# An antibody Fv against an ArsR-type helix-turn-helix protein

The surface this Fv covers is mostly helical, with an adjoining loop, and it mixes charged and polar side chains with a small hydrophobic patch. It belongs to an HTH arsR-type domain-containing protein.

Target sequence: MKTPTMPMASELNLTTVCNALGDPVRMKIAHCLASSGEKNCSAFEVDHISKSTLSHHIKILREAGLIRPRIEGKQHFYSLRKEDLNSRFPGLVELILNTTEEYVH

Starting Fv: VH: EVQLQQSGAELVRAGSSVKMSCKASGYTFTSYYMNWVKQRPGQGLEWIGYINPGSGRTKYNEKFKGKTTLTVDKSSSTAYMQLRSLTSEDSAVYFCARTRDKYSLFILAYWGQGTTLTVSS VL: DIQMTQTTSSLSASLGDRVTISCRASQDIDSDLNWYQQKPDGTVSLLIYYSYLLASGVPSRFSGSGSGTDYSLTISNLEQEDIATYFCQQTHGEAPTFGGGTKLEIK

Predicted complex (target, then binder):
Amino acid sequence: MKTPTMPMASELNLTTVCNALGDPVRMKIAHCLASSGEKNCSAFEVDHISKSTLSHHIKILREAGLIRPRIEGKQHFYSLRKEDLNSRFPGLVELILNTTEEYVH
Amino acid sequence: EVQLQQSGAELVRAGSSVKMSCKASGYTFTSYYMNWVKQRPGQGLEWIGYINPGSGRTKYNEKFKGKTTLTVDKSSSTAYMQLRSLTSEDSAVYFCARTRDKYSLFILAYWGQGTTLTVSS
Amino acid sequence: DIQMTQTTSSLSASLGDRVTISCRASQDIDSDLNWYQQKPDGTVSLLIYYSYLLASGVPSRFSGSGSGTDYSLTISNLEQEDIATYFCQQTHGEAPTFGGGTKLEIK
């Protein structure tokens, strides 16, 4: 199984990251990963979303450099790239963690 | 205000089963994960599992699979934990705990008062 | 499972002291670390999440720090109400696990 590509830490672009977080579903995923550790795709219980739509959101987050994939057998796990994001954009992870439903929808 | 009211202390015989409850109020019950945690006397905390009350989906600590069943009753906003085949090792205080927010699984911001289970031989 | 070790099981300090409680993980947990307080009456409260963020309503004399495998909870200006047992919890792995607890007493 090929590991999907993601940007190097030095390649992280704030406008690309903000665009990736500019969706309620992707913010929910990012928040879940920020507030917990690594997650399997099935842990993202997002209302009314097909698996193909979820995969699309995951791809956007990965390509923006927000999440890191890990493949173990047939299972795909994701984690937020907290160290890289903290280094490049201080305060971003904390903002995600403190975002309430009031500000996203 | 968020409140989790757990059922009263239980004294049961080894080999039997017990079902304890956690009644939630002050929030939308189906929107937050409910976790269960075990504390034996003088010992730390052990995570048992969680249930998503909206979907009924559960996840269990491997140690408690086969021992534990987590369920909910949406109409009464009540979560339940059943323990079966009781032994003295099951004597403990059991907590229900709700997550801090809708997205987290394990940040446990609201705790019930605990239910003491004593298993007699 | 990721093991969490709180080497100090009991700690005595005086009112007004600065106290530091340590927690070590068996592997890097990327700051996926929470702190809980259990009062003598058994009441459990969340203090800190993501290693350093204060939970709602928690006094600013509580702070958390650390990274990788080593984390700590600091209580500045110790007060009588801080008599409790403090547990760390990792949320990095498939199953969250807790440290064994550190009981804090006032001299």

Every structure here, and every gain, loss or lack of change, is a computational estimate rather than a measurement. Numbering is sequential along each chain, and antibody residues are marked VH or VL.

At the start, CDR-H3 reaches target K28, H31, S35, K39, L97 and E101, while VH Y33, N52 and R57 converge on target E45. CDR-L1 and CDR-L2 cover target K82 and the nearby patch around V93 and L97. Each mutant is made from the baseline, the best design so far, and compared with it.

## CDR-H3 and the neighboring VL loops

VH Y103A removes a ring that lies against target K28 and H31. The edit is predicted to be damaging, and the Fv no longer has a reliable placement. Alanine probably cannot replace the broad surface that tyrosine offers to a lysine chain and an imidazole.

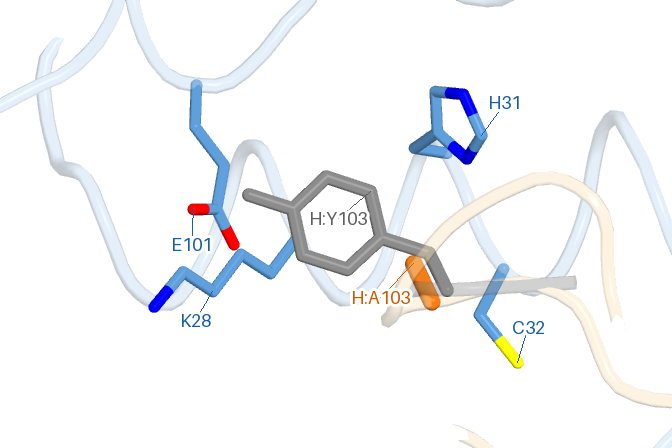
VH Y103A near target K28, H31, C32 and E101, with the old side chain gray, the new one orange and target residues blue. Dashes in these pictures mark polar contacts in a single prediction; the text follows the consensus of the predictions, so the two can differ.

VH D101Y comes paired with VL L53H. The aspartate only grazes target H31, and the leucine rests on target E94 and L97. This mutant comes out behind in the prediction, with an uncertain binding geometry. Added bulk at one site or added polarity at the other could be responsible.

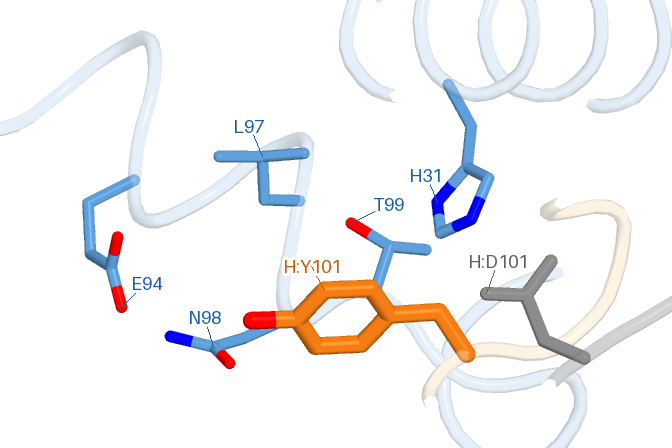
VH D101Y, shown with target H31, E94, L97, N98 and T99.

The next mutant combines VH K102P with VL T91I. The lysine forms a salt bridge with target E101, and the threonine makes a main-chain hydrogen bond to target G37. The pair is expected to hurt, and no dependable pose emerges. Proline removes the charge and may distort CDR-H3, but its effect cannot be separated from the isoleucine's.

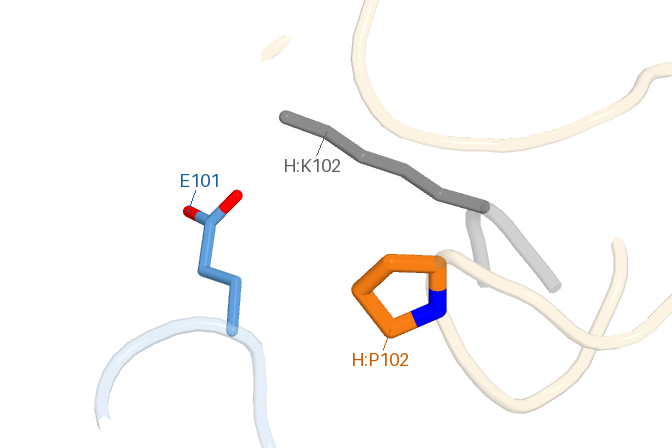
VH K102P, shown with target E101.

VH S104F puts an aromatic ring in place of a serine that brushes target S35 and S36. It is computed to be unfavorable, leaving the complex poorly defined. Despite the light contact, there may be little room here.

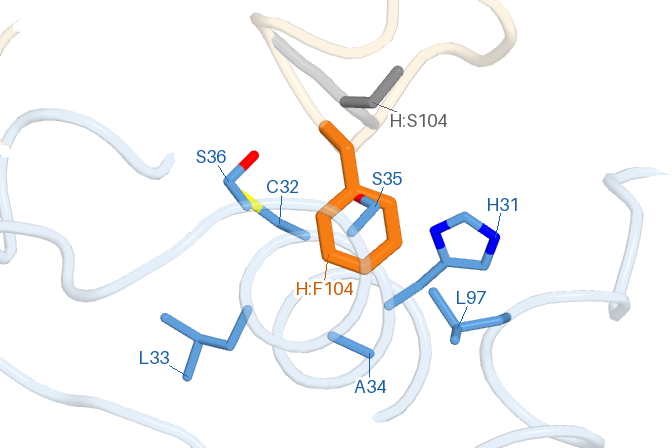
VH S104F laid onto the earlier design's pose, with target H31 through S36 and L97.

VH S104Y replaces the same serine, beside target S35 and S36, with a hydroxyl-bearing ring. It too is predicted to be damaging, again without a settled pose. Restoring a hydroxyl brings no rescue, which points to size as the problem with both rings.

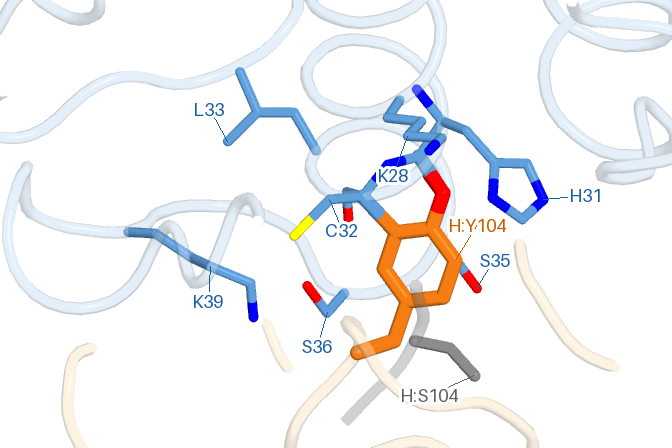
VH S104Y among target K28, H31, C32, L33, S35, S36 and K39.

VL T91D changes only the threonine whose backbone bonds to target G37. The edit is expected to hurt, and the Fv cannot be placed with confidence. A backbone bond does not explain a side-chain preference. Threonine may help shape CDR-L3, which would also be consistent with the earlier isoleucine mutant.

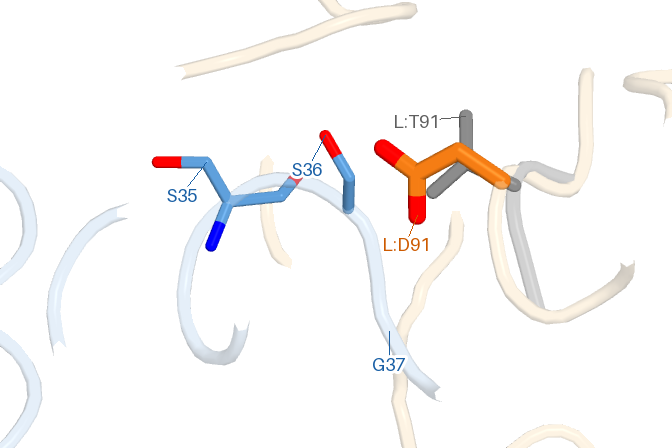
VL T91D beside target S35, S36 and G37.

VH D101N turns the carboxylate that grazes target H31 into an amide. This is predicted to be advantageous, and the mutant becomes the baseline. The asparagine now sits against target H31 and hydrogen-bonds to it. A neutral group of nearly the same size, able to donate as well as accept, seems a better partner for this histidine.

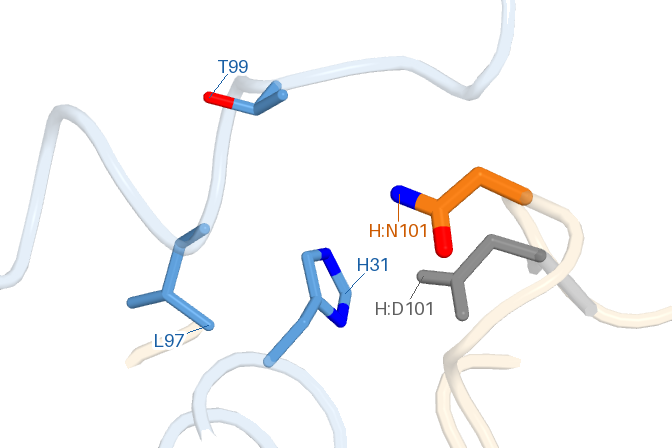
VH D101N with target H31, L97 and T99.

## Around target K82 and L97

VL L53V shortens the leucine lying on target E94 and L97. The mutant comes out far behind in the prediction, with no trustworthy pose. Valine's branch close to the backbone may disturb CDR-L2, although the contacts do not explain so large an effect.

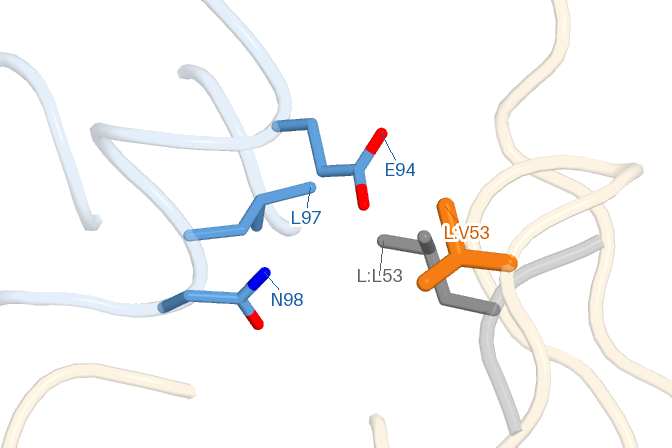
VL L53V facing target E94, L97 and N98.

VH R100Y replaces an arginine that, in this baseline, hydrogen-bonds to target N98 and the backbone of L97. It is computed to be unfavorable, and the docking becomes uncertain. A rigid phenol probably cannot reproduce the reach and donor geometry of arginine.

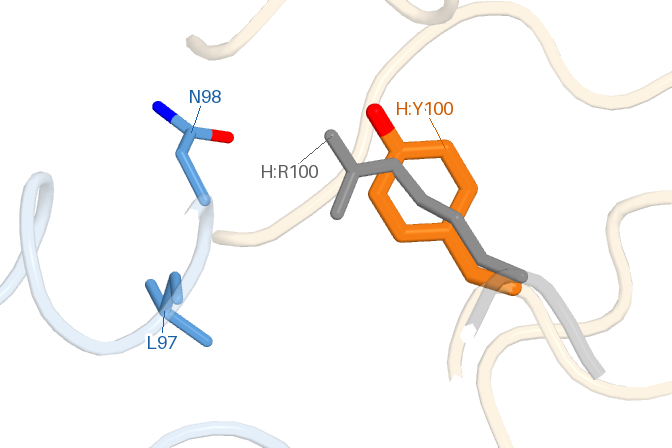
VH R100Y with target L97 and N98.

VL D30N and VL Y50I arrive together. The aspartate leans on target K82, while the tyrosine covers target K82, V93 and L97 and hydrogen-bonds to N86. The pair is expected to help greatly, and both edits enter the baseline.

VL N30 now bonds to the backbone of target L80, and VL I50 keeps contact with target K82 and L97. Farther away, the backbones of VH Y103 and L105 gain hydrogen bonds to target S36, while those from VL Y49 to target N98 and from VL T91 to target S35 disappear. Such scattered changes suggest that the Fv reseats itself. This mutant alone cannot divide the credit between its edits.

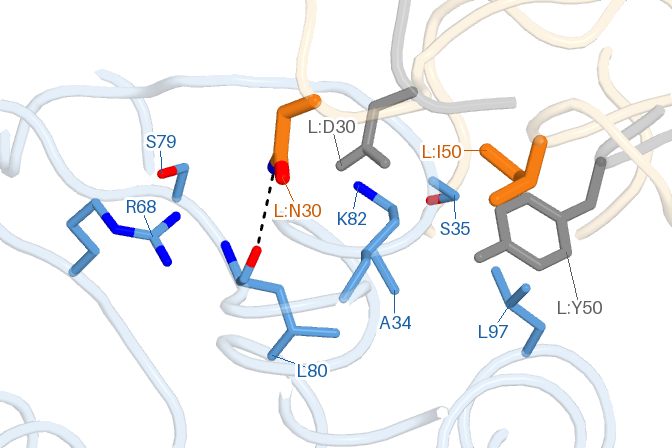
VL Y50I and VL D30N with target A34, S35, R68, S79, L80, K82 and L97.

## The target stretch from S36 to E45

VH N52Y replaces an asparagine that hydrogen-bonds to target E45. It is predicted to be tolerated, with no gain, so the baseline stays. The tyrosine finds no steady partner and VH R57 fits less closely against target E45, while VL S67 and D28 approach target E83. The lost bond may be dispensable because VH Y33 and R57 also engage that glutamate.

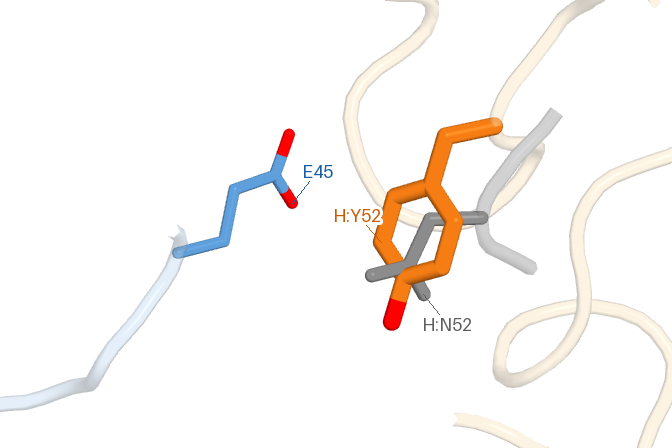
VH N52Y with target E45.

VH L105I alters a leucine that touches target S36 and K39 and bonds to S36 through its backbone. The mutant comes out level in the prediction and is not kept. Isoleucine loses target K39 but retains the S36 contacts, and the VH Y103 backbone gains a bond to target S35. The main chain may matter more here than the exact branching.

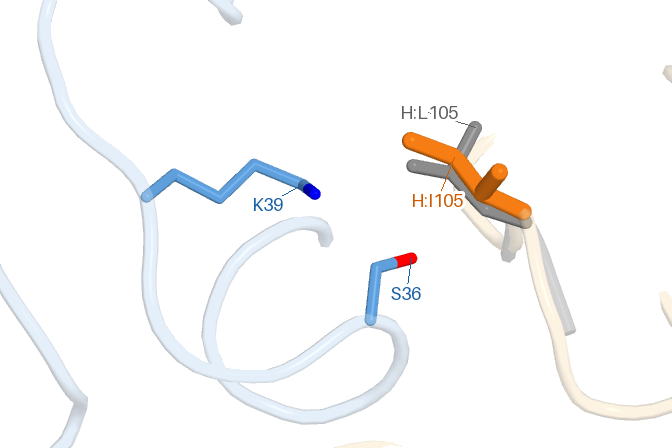
VH L105I beside target S36 and K39.

VL G93R adds a long cationic side chain where glycine scarcely reaches target K39. It is computed to be favorable and joins the baseline. The arginine forms a salt bridge with target E38 and lies against target R70. Pairing with the glutamate probably outweighs the nearby like charge. Other contacts shift too, including new hydrogen bonds from VL S31 to target E83 and from the VH Y103 backbone to target S35.

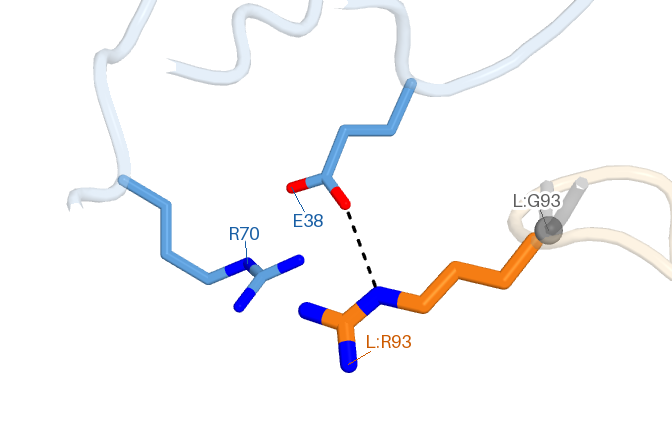
VL G93R with target E38 and R70.

## The VL contacts and the tip of CDR-H3

VL L53N puts an amide in place of the leucine, which now rests mainly on target E94. The edit is predicted to be tolerated but brings no advantage, and leucine stays. Asparagine only skims target E94 and L97, and VL Y52 loses a hydrogen bond to target N86. Hydrophobicity therefore seems optional in this baseline. Asparagine branches where leucine does, which might explain why it fares better than valine, though valine was tested on an earlier baseline.

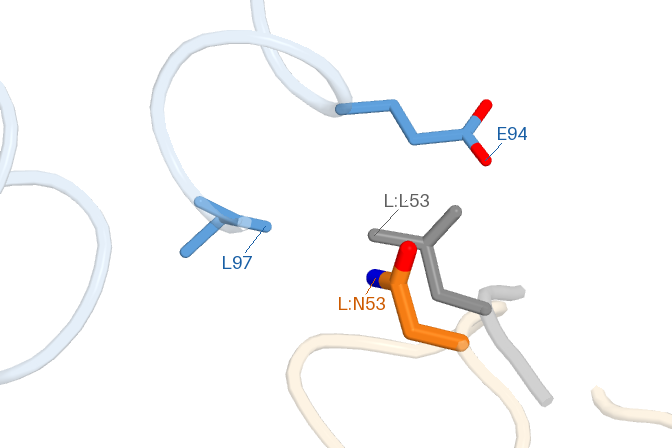
VL L53N near target E94 and L97.

VL R93E reverses the charge of the residue that pairs with target E38 and touches R70. It is expected to hurt. The salt bridge gives way to neighboring carboxylates, and no compensating bridge forms with target R70. Together with the glycine comparison, this suggests that target E38 sets the charge preference.

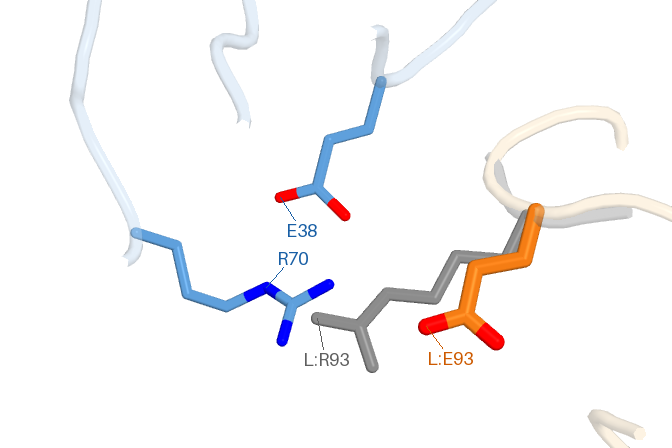
VL R93E with target E38 and R70.

VH Y103L is combined with VL S31G. The tyrosine lies on target K28 and H31, with backbone bonds to S35 and S36, and the serine bonds to target E83 through both backbone and side chain. The mutant comes out behind in the prediction. Leucine still touches target K28 and H31 but loses the backbone bonds. Glycine makes no steady contact, and VL S67 and G68 also let go of target E83. Either set of losses could account for the result.

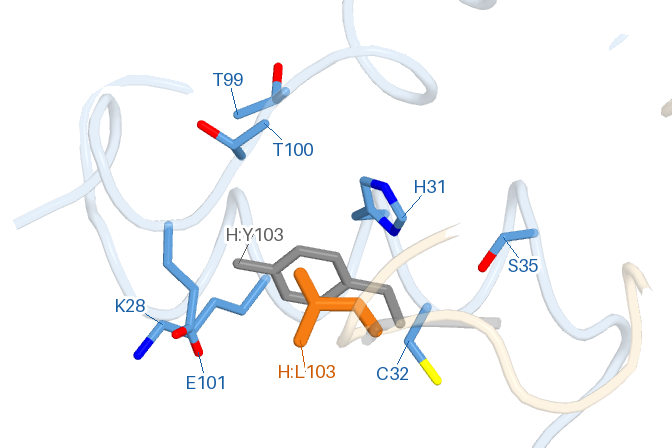
VH Y103L with target K28, H31, C32, S35, T99, T100 and E101.

VL L53R places a positive charge where leucine meets target E94. It is computed to be unfavorable, even though the arginine forms a salt bridge with target E94, touches L97 and hydrogen-bonds to N98. Meanwhile VH R100, N101 and Y103 lose their hydrogen bonds to target N98, H31 and S35, respectively. The long side chain appears to win its contacts at the expense of CDR-H3.

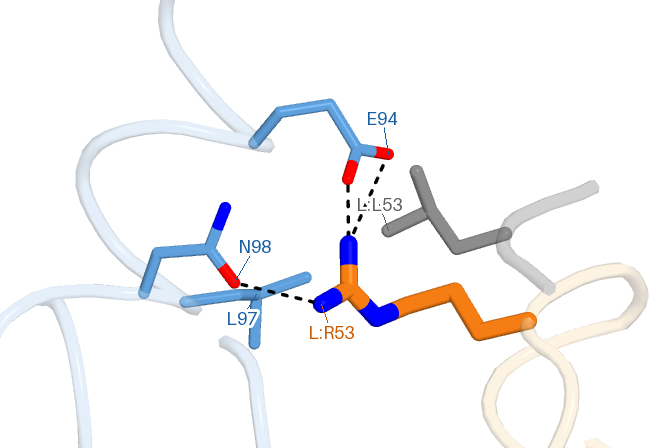
VL L53R facing target E94, L97 and N98.

VL I50Y restores the original ring in place of the isoleucine on target K82 and L97, leaving VL N30 in place. The reversal is predicted to be damaging. Tyrosine regains target V93 but not its bond to N86. VL Y49 bonds again to target N98, and VL S67 leaves target E83. This isolates a benefit of isoleucine, perhaps because its smaller size lets VL seat more comfortably. The separate contribution of VL N30 remains unknown.

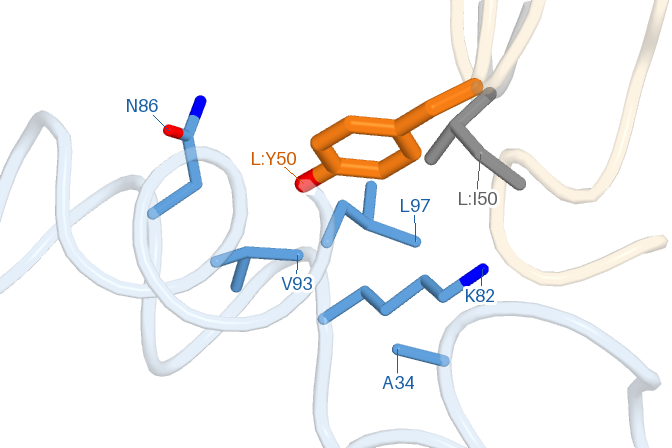
VL I50Y with target A34, K82, N86, V93 and L97.

## The whole interface

The best design carries VH D101N with VL D30N, Y50I and G93R. It comes out far ahead of the start in the prediction, and its interface is modelled with confidence.

Final Fv: VH: EVQLQQSGAELVRAGSSVKMSCKASGYTFTSYYMNWVKQRPGQGLEWIGYINPGSGRTKYNEKFKGKTTLTVDKSSSTAYMQLRSLTSEDSAVYFCARTRNKYSLFILAYWGQGTTLTVSS VL: DIQMTQTTSSLSASLGDRVTISCRASQDINSDLNWYQQKPDGTVSLLIYISYLLASGVPSRFSGSGSGTDYSLTISNLEQEDIATYFCQQTHREAPTFGGGTKLEIK

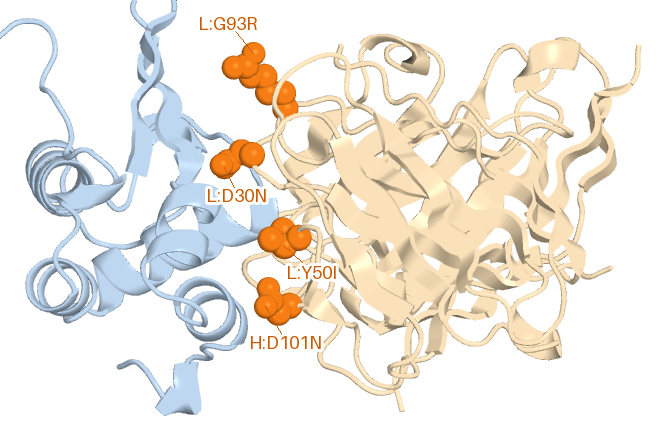
The final complex, with the target pale blue, the binder pale orange and side chains that differ from the start as orange spheres.

The predictions favor a CDR-H3 that lays its backbone along target S35 and S36. Around that contact they favor arginine at VH 100 for target L97 and N98, a neutral amide at VH 101 for target H31, tyrosine at VH 103 against target K28 and H31, and a small residue at VH 104. Salt bridges from VH K102 to target E101, VH R57 to target E45 and VL D32 to target K82 are present at both start and finish, though none is tested alone.

On VL, they favor a compact aliphatic residue at position 50, over target K82 and L97, and a positive charge at position 93, facing target E38. Polar VL N30 and S31 supply bonds to target L80 and E83. VL 53 accepts leucine or asparagine, and VH 52 and 105 also show some latitude.

The predictions argue against aromatic bulk at VH 104, alanine at VH 103, tyrosine at VH 100, acids at VL 91 or 93, and valine or arginine at VL 53. They appear to reward a new local contact most when CDR-H3 keeps its own hydrogen bonds.